# Side-chain choices in a minibinder for a Runella protein

How does a small protein hold a surface where greasy side chains lie right beside charged and polar ones? The target, a putative restriction endonuclease domain-containing protein from Runella, poses this problem. Its site includes a helix bearing glutamates, alanines and a phenylalanine, flanked by strands and loops that mix hydrocarbon with hydrogen-bonding groups. Covering such a surface displaces water from both kinds of group at once.

The target sequence, which may be one domain of the protein: MVPAISSSFTSEEYLAFERASQQRHEFIYNTLIEMAGATLEHNRIVKNLFLLVGNYLRSSKSEVLGSDMRVFNPQNGSYFYPDIVISDGEAQTIENDNLTNPILVIEVASPSTAVFDKTDKFIAYRSIETLKEYVLVSTELPQMEVFRKNDKGDWSVETVHGLDKMALFQSVGVSVLLKDVFEKVF

The starting design, a 64-residue minibinder with three helices: MRELTEEQRIYLERLARIFRDDHGQSDDEVARFIEQLRRLSEEEIAELLMVFEEARRRRIRERQ

Computed backbone of the complex, before any changes:
């Protein structure tokens, strides 16, 4: 269960509080969600994905950014800290600390956040016009769920399960072997 | 344990009141937010308080 605080903060109030705070909070549909510390396994998966995706995109204009990059959805006023985010070409920001043009978001789900990441958080992300793919990586089994927006704007999901399977992130043209993603985890 | 200055305490108490009264946060939620701000200088807390007080004044004007 994700700890959540209903709040009527304006964006100005949220950003002022958030920039001053010792702890990070996502702000999703007027709900403050304090971010928990990550486990060793979570850290290993994030590091593996950074290496794999970063190598593919080394010469791209798209930027591969970590969980310190806040993502803003102007359509619904939500703020996120995805584990990995890739910009749609050169990164576009407000005040240099709020990314507005993600093309691919990767979330490494903890057991306590998995349902929320798949439901309410995904819904809050998908109105970002530039976003083409939302990827949930399990920490419980060697599995990814790749949510993908087609040319008509419809979202579907592909489940990739097994260490010998490849996942394709079509939005950025990157393929990853799940064995490499889950190295030293499974 | 690190002691707050009187000014820091006053500013944080004003912020706590806004969190509770204007934003509906419980006592436990307010305490958690205030704890995250204790390392700020008097000037930093004052600046944060100004943002929240101006937003509060705007809400009051709009209700009139």
């Amino acid at each position: 269960m994700v700890p959540a605080i209903s709040s009527s903060f304006t964006s100005e109030e949220y950003l002022a509080f958030e920039r001053a705070s010792q702890q990070r909070h996502e702000f999703i549909y007027n709900t403050l969600i304090e971010m928990a510390g990550a486990t060793l396994e979570h850290n290993r998966i994030v590091k593996n994905l950074f290496l794999l995706v970063g190598n593919y995109l080394r010469s791209s204009k798209s930027e591969v950014l970590g969980s310190d990059m806040r993502v803003f959805n102007p359509q619904n006023g939500s703020y996120f800290y995805p584990d990995i985010v890739i910009s749609d070409g050169e990164a576009q920001t407000i005040e240099n600390d709020n990314l507005t043009n993600p093309i691919l978001v990767i979330e490494v789900a903890s057991p306590s956040t998995a349902v929320f990441d798949k439901t309410d958080k995904f819904i809050a992300y998908r109105s970002i016009e530039t976003l083409k793919e939302y990827v949930l990586v399990s920490t419980e089994l060697p599995q990814m769920e790749v949510f993908r927006k087609n040319d008509k704007g419809d979202w579907s999901v592909e489940t990739v399960h097994g260490l010998d399977k490849m996942a394709l992130f079509q939005s950025v043209g990157v393929s990853v072997l799940l064995k490499d993603v889950f190295e030293k985890v499974f | 344990m690190r002691e707050l200055t009187e000014e820091q305490r006053i500013y944080l108490e004003r912020l706590a009141r806004i969190f509770r009264d204007d934003h509906g946060q419980s006592d436990d939620e307010v305490a958690r937010f205030i704890e995250q701000l204790r390392r700020l200088s008097e000037e930093e807390i004052a600046e944060l308080l100004m943002v929240f007080e101006e937003a509060r004044r705007r809400r009051i004007r709009e209700r009139q």

All structures and binding outcomes here are computed estimates, and none has been measured. Every mutation is in the binder, and each mutant is made from and compared with the baseline, the best design up to that point.

1. A55->L changes an alanine in the binder's third helix that rests against target E13. With this mutation, the modelled complex seems far more loosely bound. The leucine reaches target E12 as well as E13, but binder V51, a turn away, loses its contacts with target E12 and A16. The larger side chain probably props the helices apart, so its new contact comes at a neighbour's expense. The starting design remains the baseline.

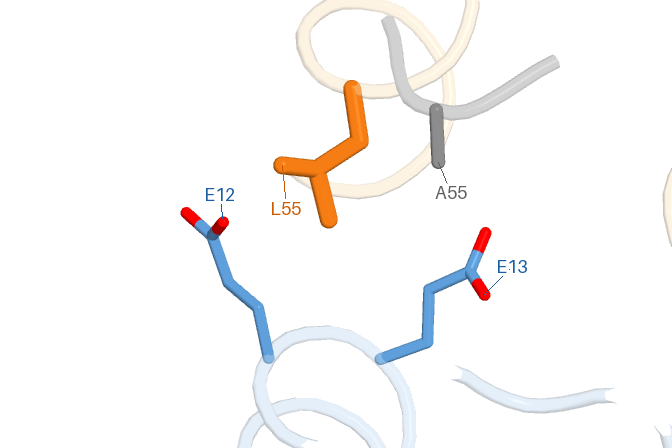
A55->L beside target E12 and E13, with the old side chain in gray, the new one in orange and the target's residues in blue. Here and below, any dashes link polar atoms that lie close in one sampled model; the description keeps to bonds found in a majority of the models.

2. F52->N replaces a third-helix ring that nestles among target F9, E13 and F17. If tested, this mutant is predicted to come out far behind the baseline. No reliable bound arrangement emerges, so there are no new contacts to read. A small polar amide is presumably a poor substitute for a broad hydrophobic face next to the target's aromatic rings.

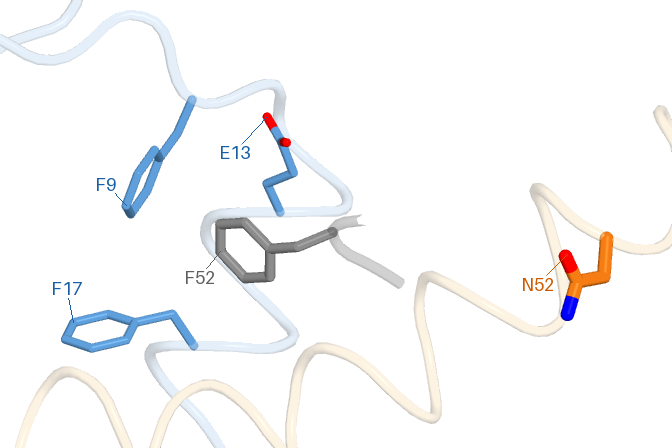
F52->N laid onto the baseline's pose, with target F9, E13 and F17.

3. R39->T alters the loop between the binder's second and third helices, where the arginine lies against target Q22. Predicted affinity stays about the same, and the baseline keeps its arginine. Threonine also touches Q22, which suggests that this contact needs neither a long side chain nor a positive charge.

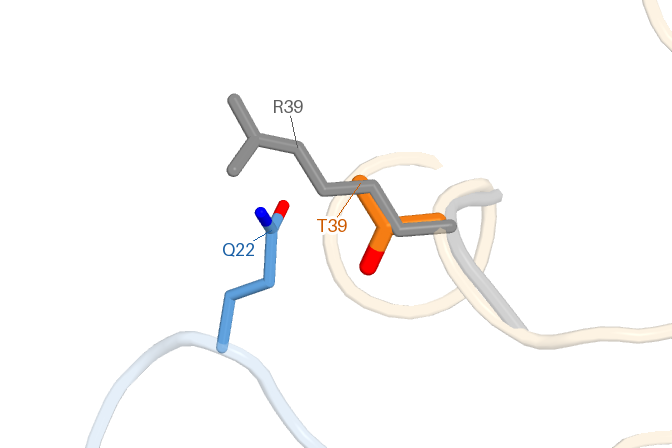
R39->T next to target Q22.

4. F52->R puts a long, charged side chain in place of the ring that meets target F9, E13 and F17. The mutation is expected to weaken binding greatly. The binder can no longer be placed with confidence. Although arginine could in principle pair with target E13, a likely reading is that this would not repay the loss of aromatic packing and the cost of holding a charge beside phenylalanines.

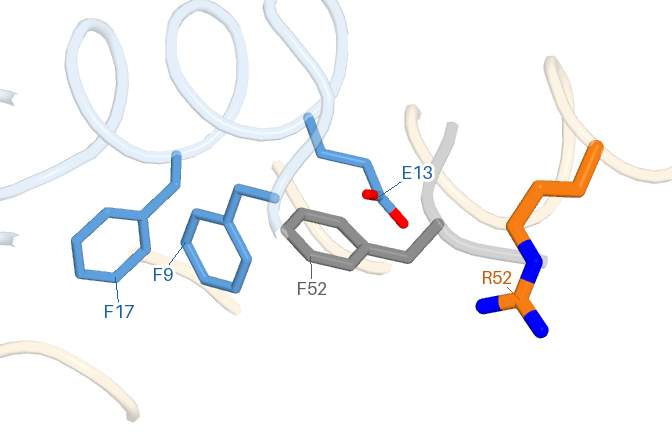
F52->R superimposed on the baseline's pose, with target F9, E13 and F17.

5. R39->H exchanges the loop arginine that contacts target Q22 for a compact polar ring. With histidine here, the modelled complex seems more tightly bound, and this mutant becomes the baseline. The histidine keeps the Q22 contact and adds a hydrogen bond to the backbone of target A20. Neither arginine nor threonine shows that bond, making it a plausible source of the gain. Backbone carbonyls near the end of a helix often lack partners within it and are available to a well-placed donor.

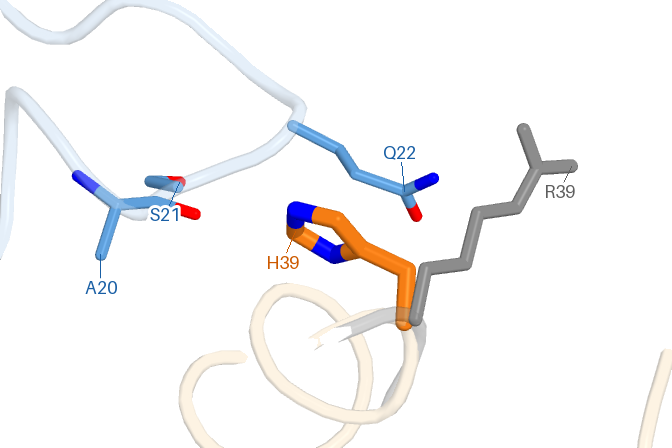
R39->H with target A20, S21 and Q22.

6. A55->Y, made on the baseline that now carries H39, enlarges the alanine facing target E13. In a test, the prediction is that it would fall far behind the baseline. The modelled complex is too uncertain to yield contacts. Taken with the leucine mutant, the result suggests that there is little room here for either a branched or an aromatic side chain.

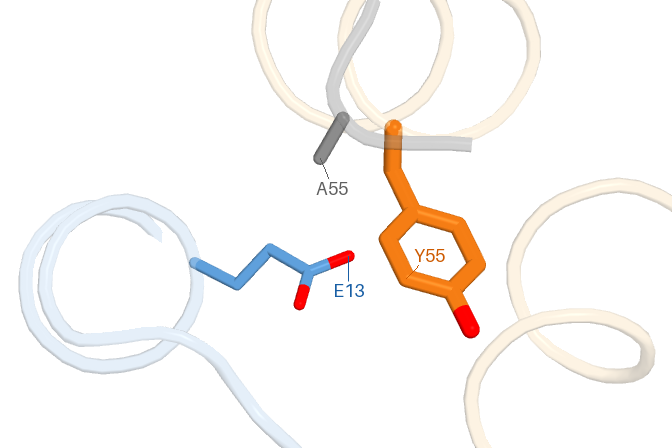
A55->Y laid onto the baseline's pose, beside target E13.

7. L37->K changes a leucine in the binder's second helix that covers target F17 and A20. Predicted affinity goes down sharply. The binder adopts a different pose, in which the lysine hydrogen-bonds to target T119 and lies against target D120, forming a salt bridge. The charge is probably unwelcome on the original nonpolar patch. Attractive contacts can appear in a poorly ranked complex, so check where the binder sits before taking encouragement from them.

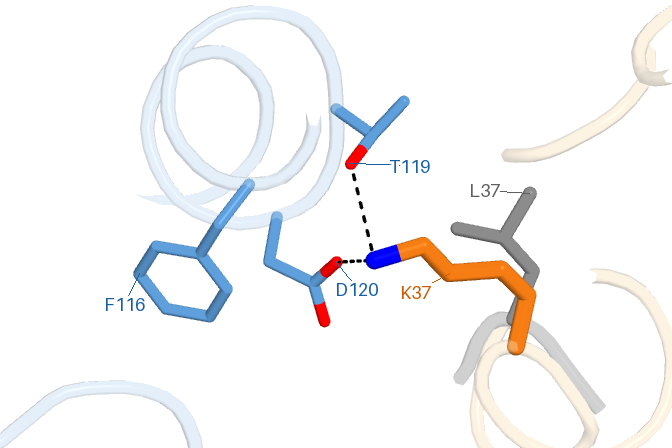
L37->K with target F116, T119 and D120, the earlier binder laid onto the mutant's pose.

8. F52->T places a short, branched residue where the ring sits against target F9, E13 and F17. This is expected to make binding much weaker. The prediction offers no trustworthy pose. Threonine probably cannot span the space the ring fills, and its branching close to the backbone also tends to suit helices poorly.

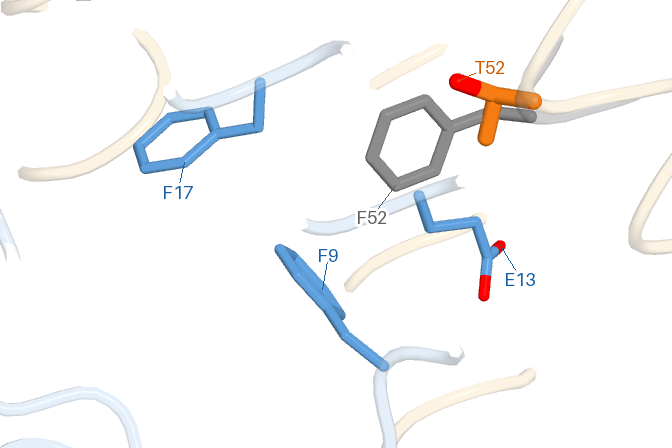
F52->T with target F9, E13 and F17.

9. E35->D shortens a second-helix glutamate that only grazes target Q22. With aspartate, the modelled complex seems about as tightly bound as before, and the mutation is not carried forward. The new side chain is similarly marginal to Q22. Keeping the charge while trimming a residue at the rim apparently changes little that the target encounters.

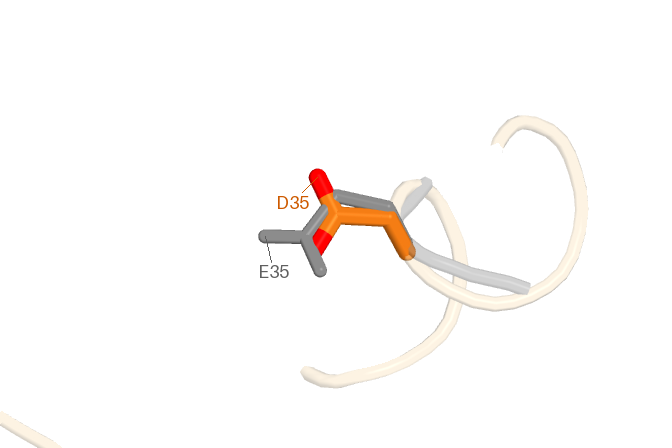
E35->D, with no target residue near enough to be drawn.

10. R58->K swaps one positive residue for another in the third helix, where the arginine forms a salt bridge with target E12. If tested, the mutant is expected to come out roughly level with the baseline, which retains R58. The lysine makes no consistent contact with the target, so the bridge appears dispensable. Salt bridges at the edge of an interface often contribute little because water solvates the separated charges well.

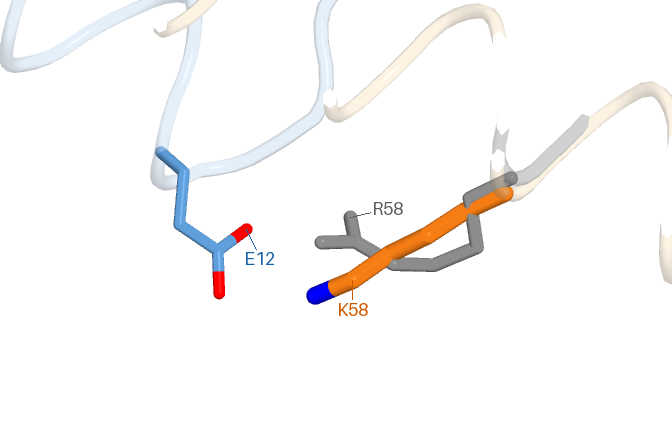
R58->K near target E12.

11. H23->N changes a histidine in the binder's first helix that hydrogen-bonds to target S8 and E13 while leaning on F9. Predicted affinity for this mutant drops steeply. Asparagine still touches F9, but the hydrogen bonds are gone. Its amide can sometimes stand in for histidine, yet here it seems to lack the reach or orientation to engage the same partners.

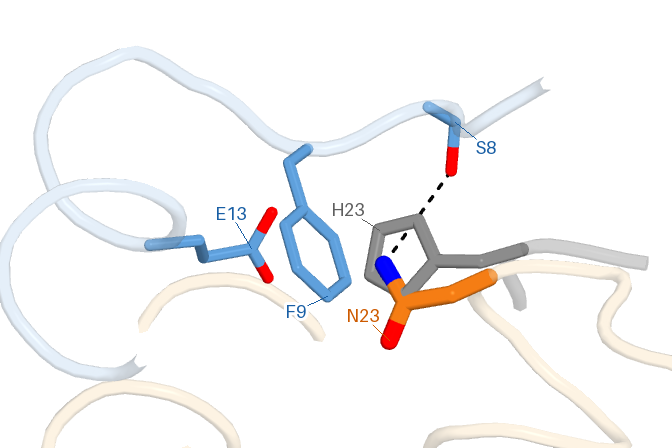
H23->N with target S8, F9 and E13.

12. L48->F enlarges a third-helix leucine that lies over target A16. The mutation is expected to weaken binding severely. No dependable pose is found, so contacts cannot tell us why. Since both side chains are hydrophobic, shape is the likelier problem: a rigid ring may not fit where the binder passes close to the target helix.

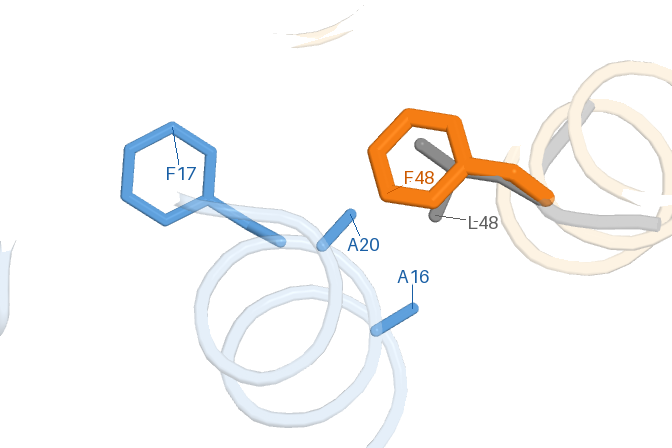
L48->F with target A16, F17 and A20.

13. F52->N comes up again, now with H39 in the binder, and removes the ring that contacts target F9, E13 and F17. With this mutation, the computed complex seems far more loosely bound. As before, the binder's placement is uncertain. Whatever the loop histidine adds, it does not appear to compensate for losing this aromatic packing.

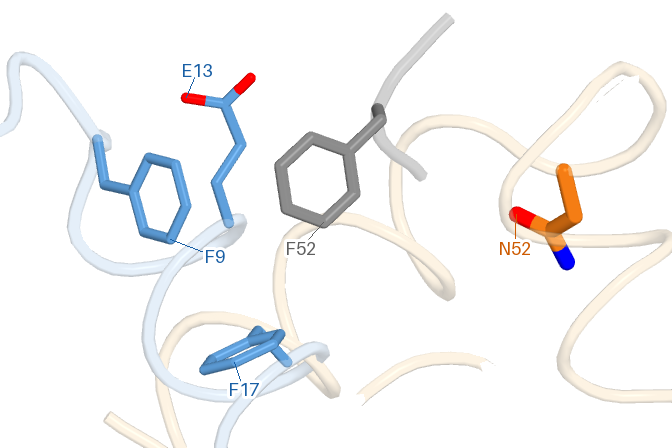
F52->N overlaid on the baseline's pose, with target F9, E13 and F17.

14. L37->A cuts the leucine over target F17 and A20 back to a methyl group. If tested, it is predicted to land far behind the baseline. The alanine has no stable contact with the target, and the effect spreads: binder F19 loses target F9, while binder F33 loses target I5 and F9. The bulk at position 37 therefore seems to help seat the binder's other hydrophobic residues as well as making contacts of its own.

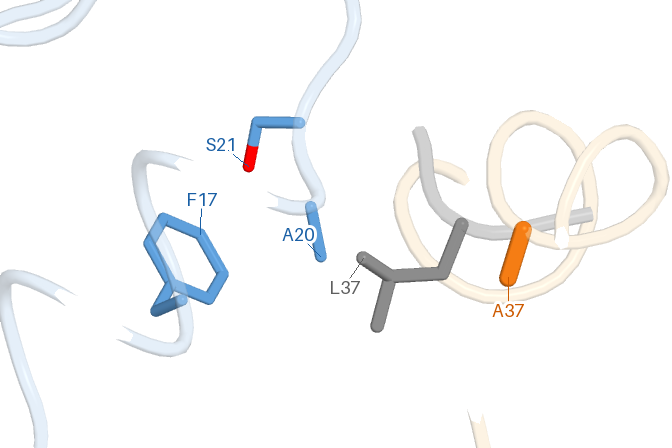
L37->A with target F17, A20 and S21.

15. H23->Y substitutes a larger ring for the histidine that bonds to target S8 and E13 and touches F9. Predicted affinity falls a long way. Tyrosine presses against S8, F9 and E13 and retains a hydrogen bond to E13, but makes none to S8. Elsewhere, binder Q36 gains contact with target S21 and binder V51 loses target E12. Both replacements for H23 give up the S8 bond, which points to its importance, although tyrosine's length may also shift the binder.

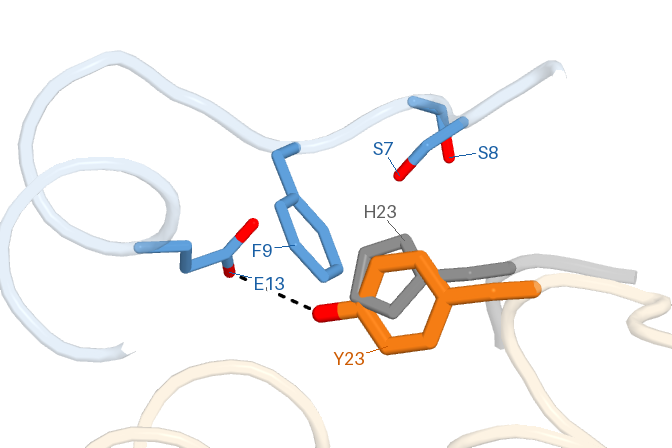
H23->Y with target S7, S8, F9 and E13.

16. L37->N replaces the leucine on target F17 and A20 with a polar residue of similar size. This is expected to weaken binding greatly. The prediction does not settle on a credible complex. An amide would shed water here without finding good partners on those side chains, so approximate size alone is probably insufficient at this position.

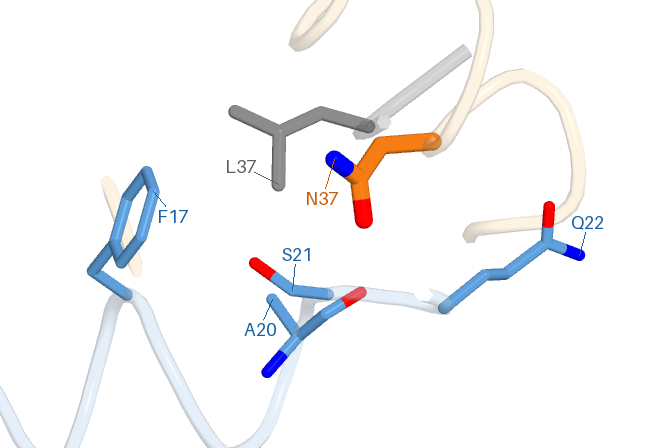
L37->N with target F17, A20, S21 and Q22.

17. L37->F puts an aromatic ring in place of the same leucine against target F17 and A20. With phenylalanine, the modelled complex seems more tightly bound, and the mutation joins H39 in the baseline. The ring keeps those contacts and extends to target S21. Binder L48 now reaches target A20, while binder Q36 gains contact with target S21 and bonds to the backbone of target Q22 through its side chain instead of its own backbone. In exchange, binder F33 loses target F9, and H39 loses its bond to the backbone of target A20. Fuller nonpolar coverage probably outweighs these losses, a reading consistent with the results for lysine, alanine and asparagine.

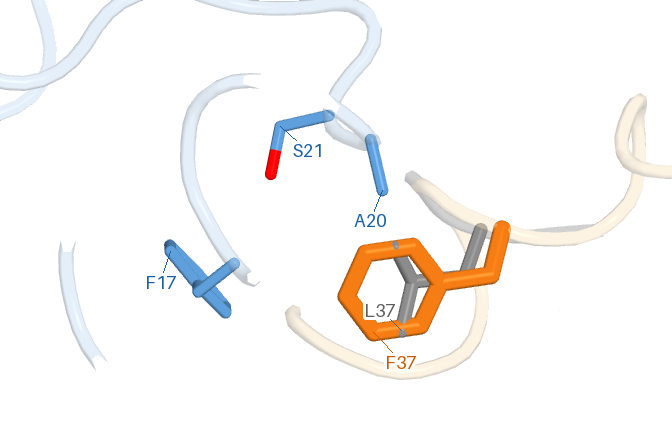
L37->F with target F17, A20 and S21.

18. V51->A trims a third-helix valine that sits against target E12 and A16. If tested, this mutant is expected to trail the baseline by a wide margin. Its bound position cannot be assigned reliably. Valine's methyl groups likely fill space over the target helix that alanine leaves empty.

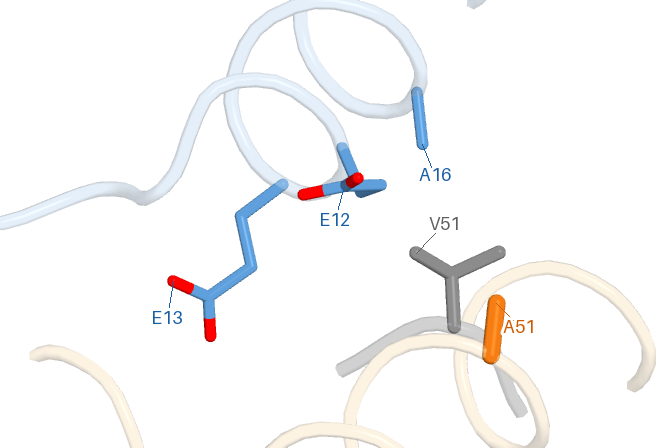
V51->A laid onto the baseline's pose, with target E12, E13 and A16.

The best design overall is R39->H + L37->F. Its predicted binding is far better than that of the starting design, and its interface is modelled with confidence.

Its sequence: MRELTEEQRIYLERLARIFRDDHGQSDDEVARFIEQFRHLSEEEIAELLMVFEEARRRRIRERQ

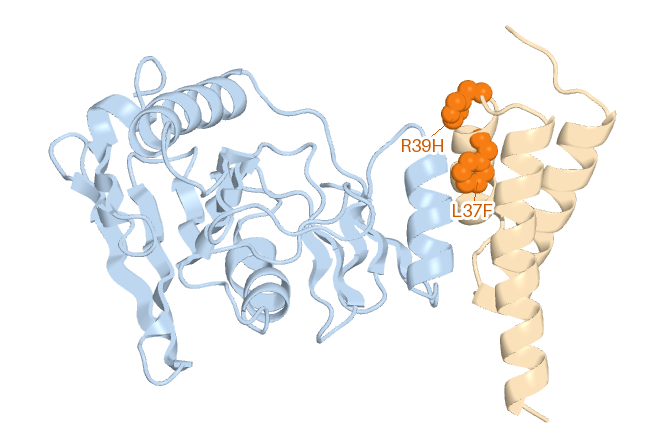
The whole final complex, with the target in pale blue, the binder in pale orange and the side chains from R39->H + L37->F as orange spheres.

What the predictions favor against this target is a closely fitted hydrophobic centre. Binder F52 covers target F9, E13 and F17, and every polar or charged replacement tried there fares badly. Position 37 favors a large nonpolar residue over target F17 and A20, with phenylalanine ahead of leucine. Binder F19 and F33 extend this surface toward target F9, I5 and L32, though neither is tested by mutation.

Along the target helix, size appears to matter position by position. The predictions favor leucine over phenylalanine at binder position 48, valine over alanine at 51, and a small alanine at 55. Added bulk at 48 or 55 and lost bulk at 37 or 51 are all best avoided, as is charge or polarity at 37 or 52.

Around that centre, the predictions favor well-placed polar groups, above all binder H23 with its bonds to target S8 and E13. Histidine is also the preferred residue of those tried at binder position 39, although its bond to target A20 is absent from the final model and its benefit alongside F37 is not tested separately. Binder Q36 bonds to target H25 and the nearby loop backbone, and binder R59 pairs with target E13, but their importance is likewise untested. Binder positions 35 and 58 accept conservative swaps with little predicted effect.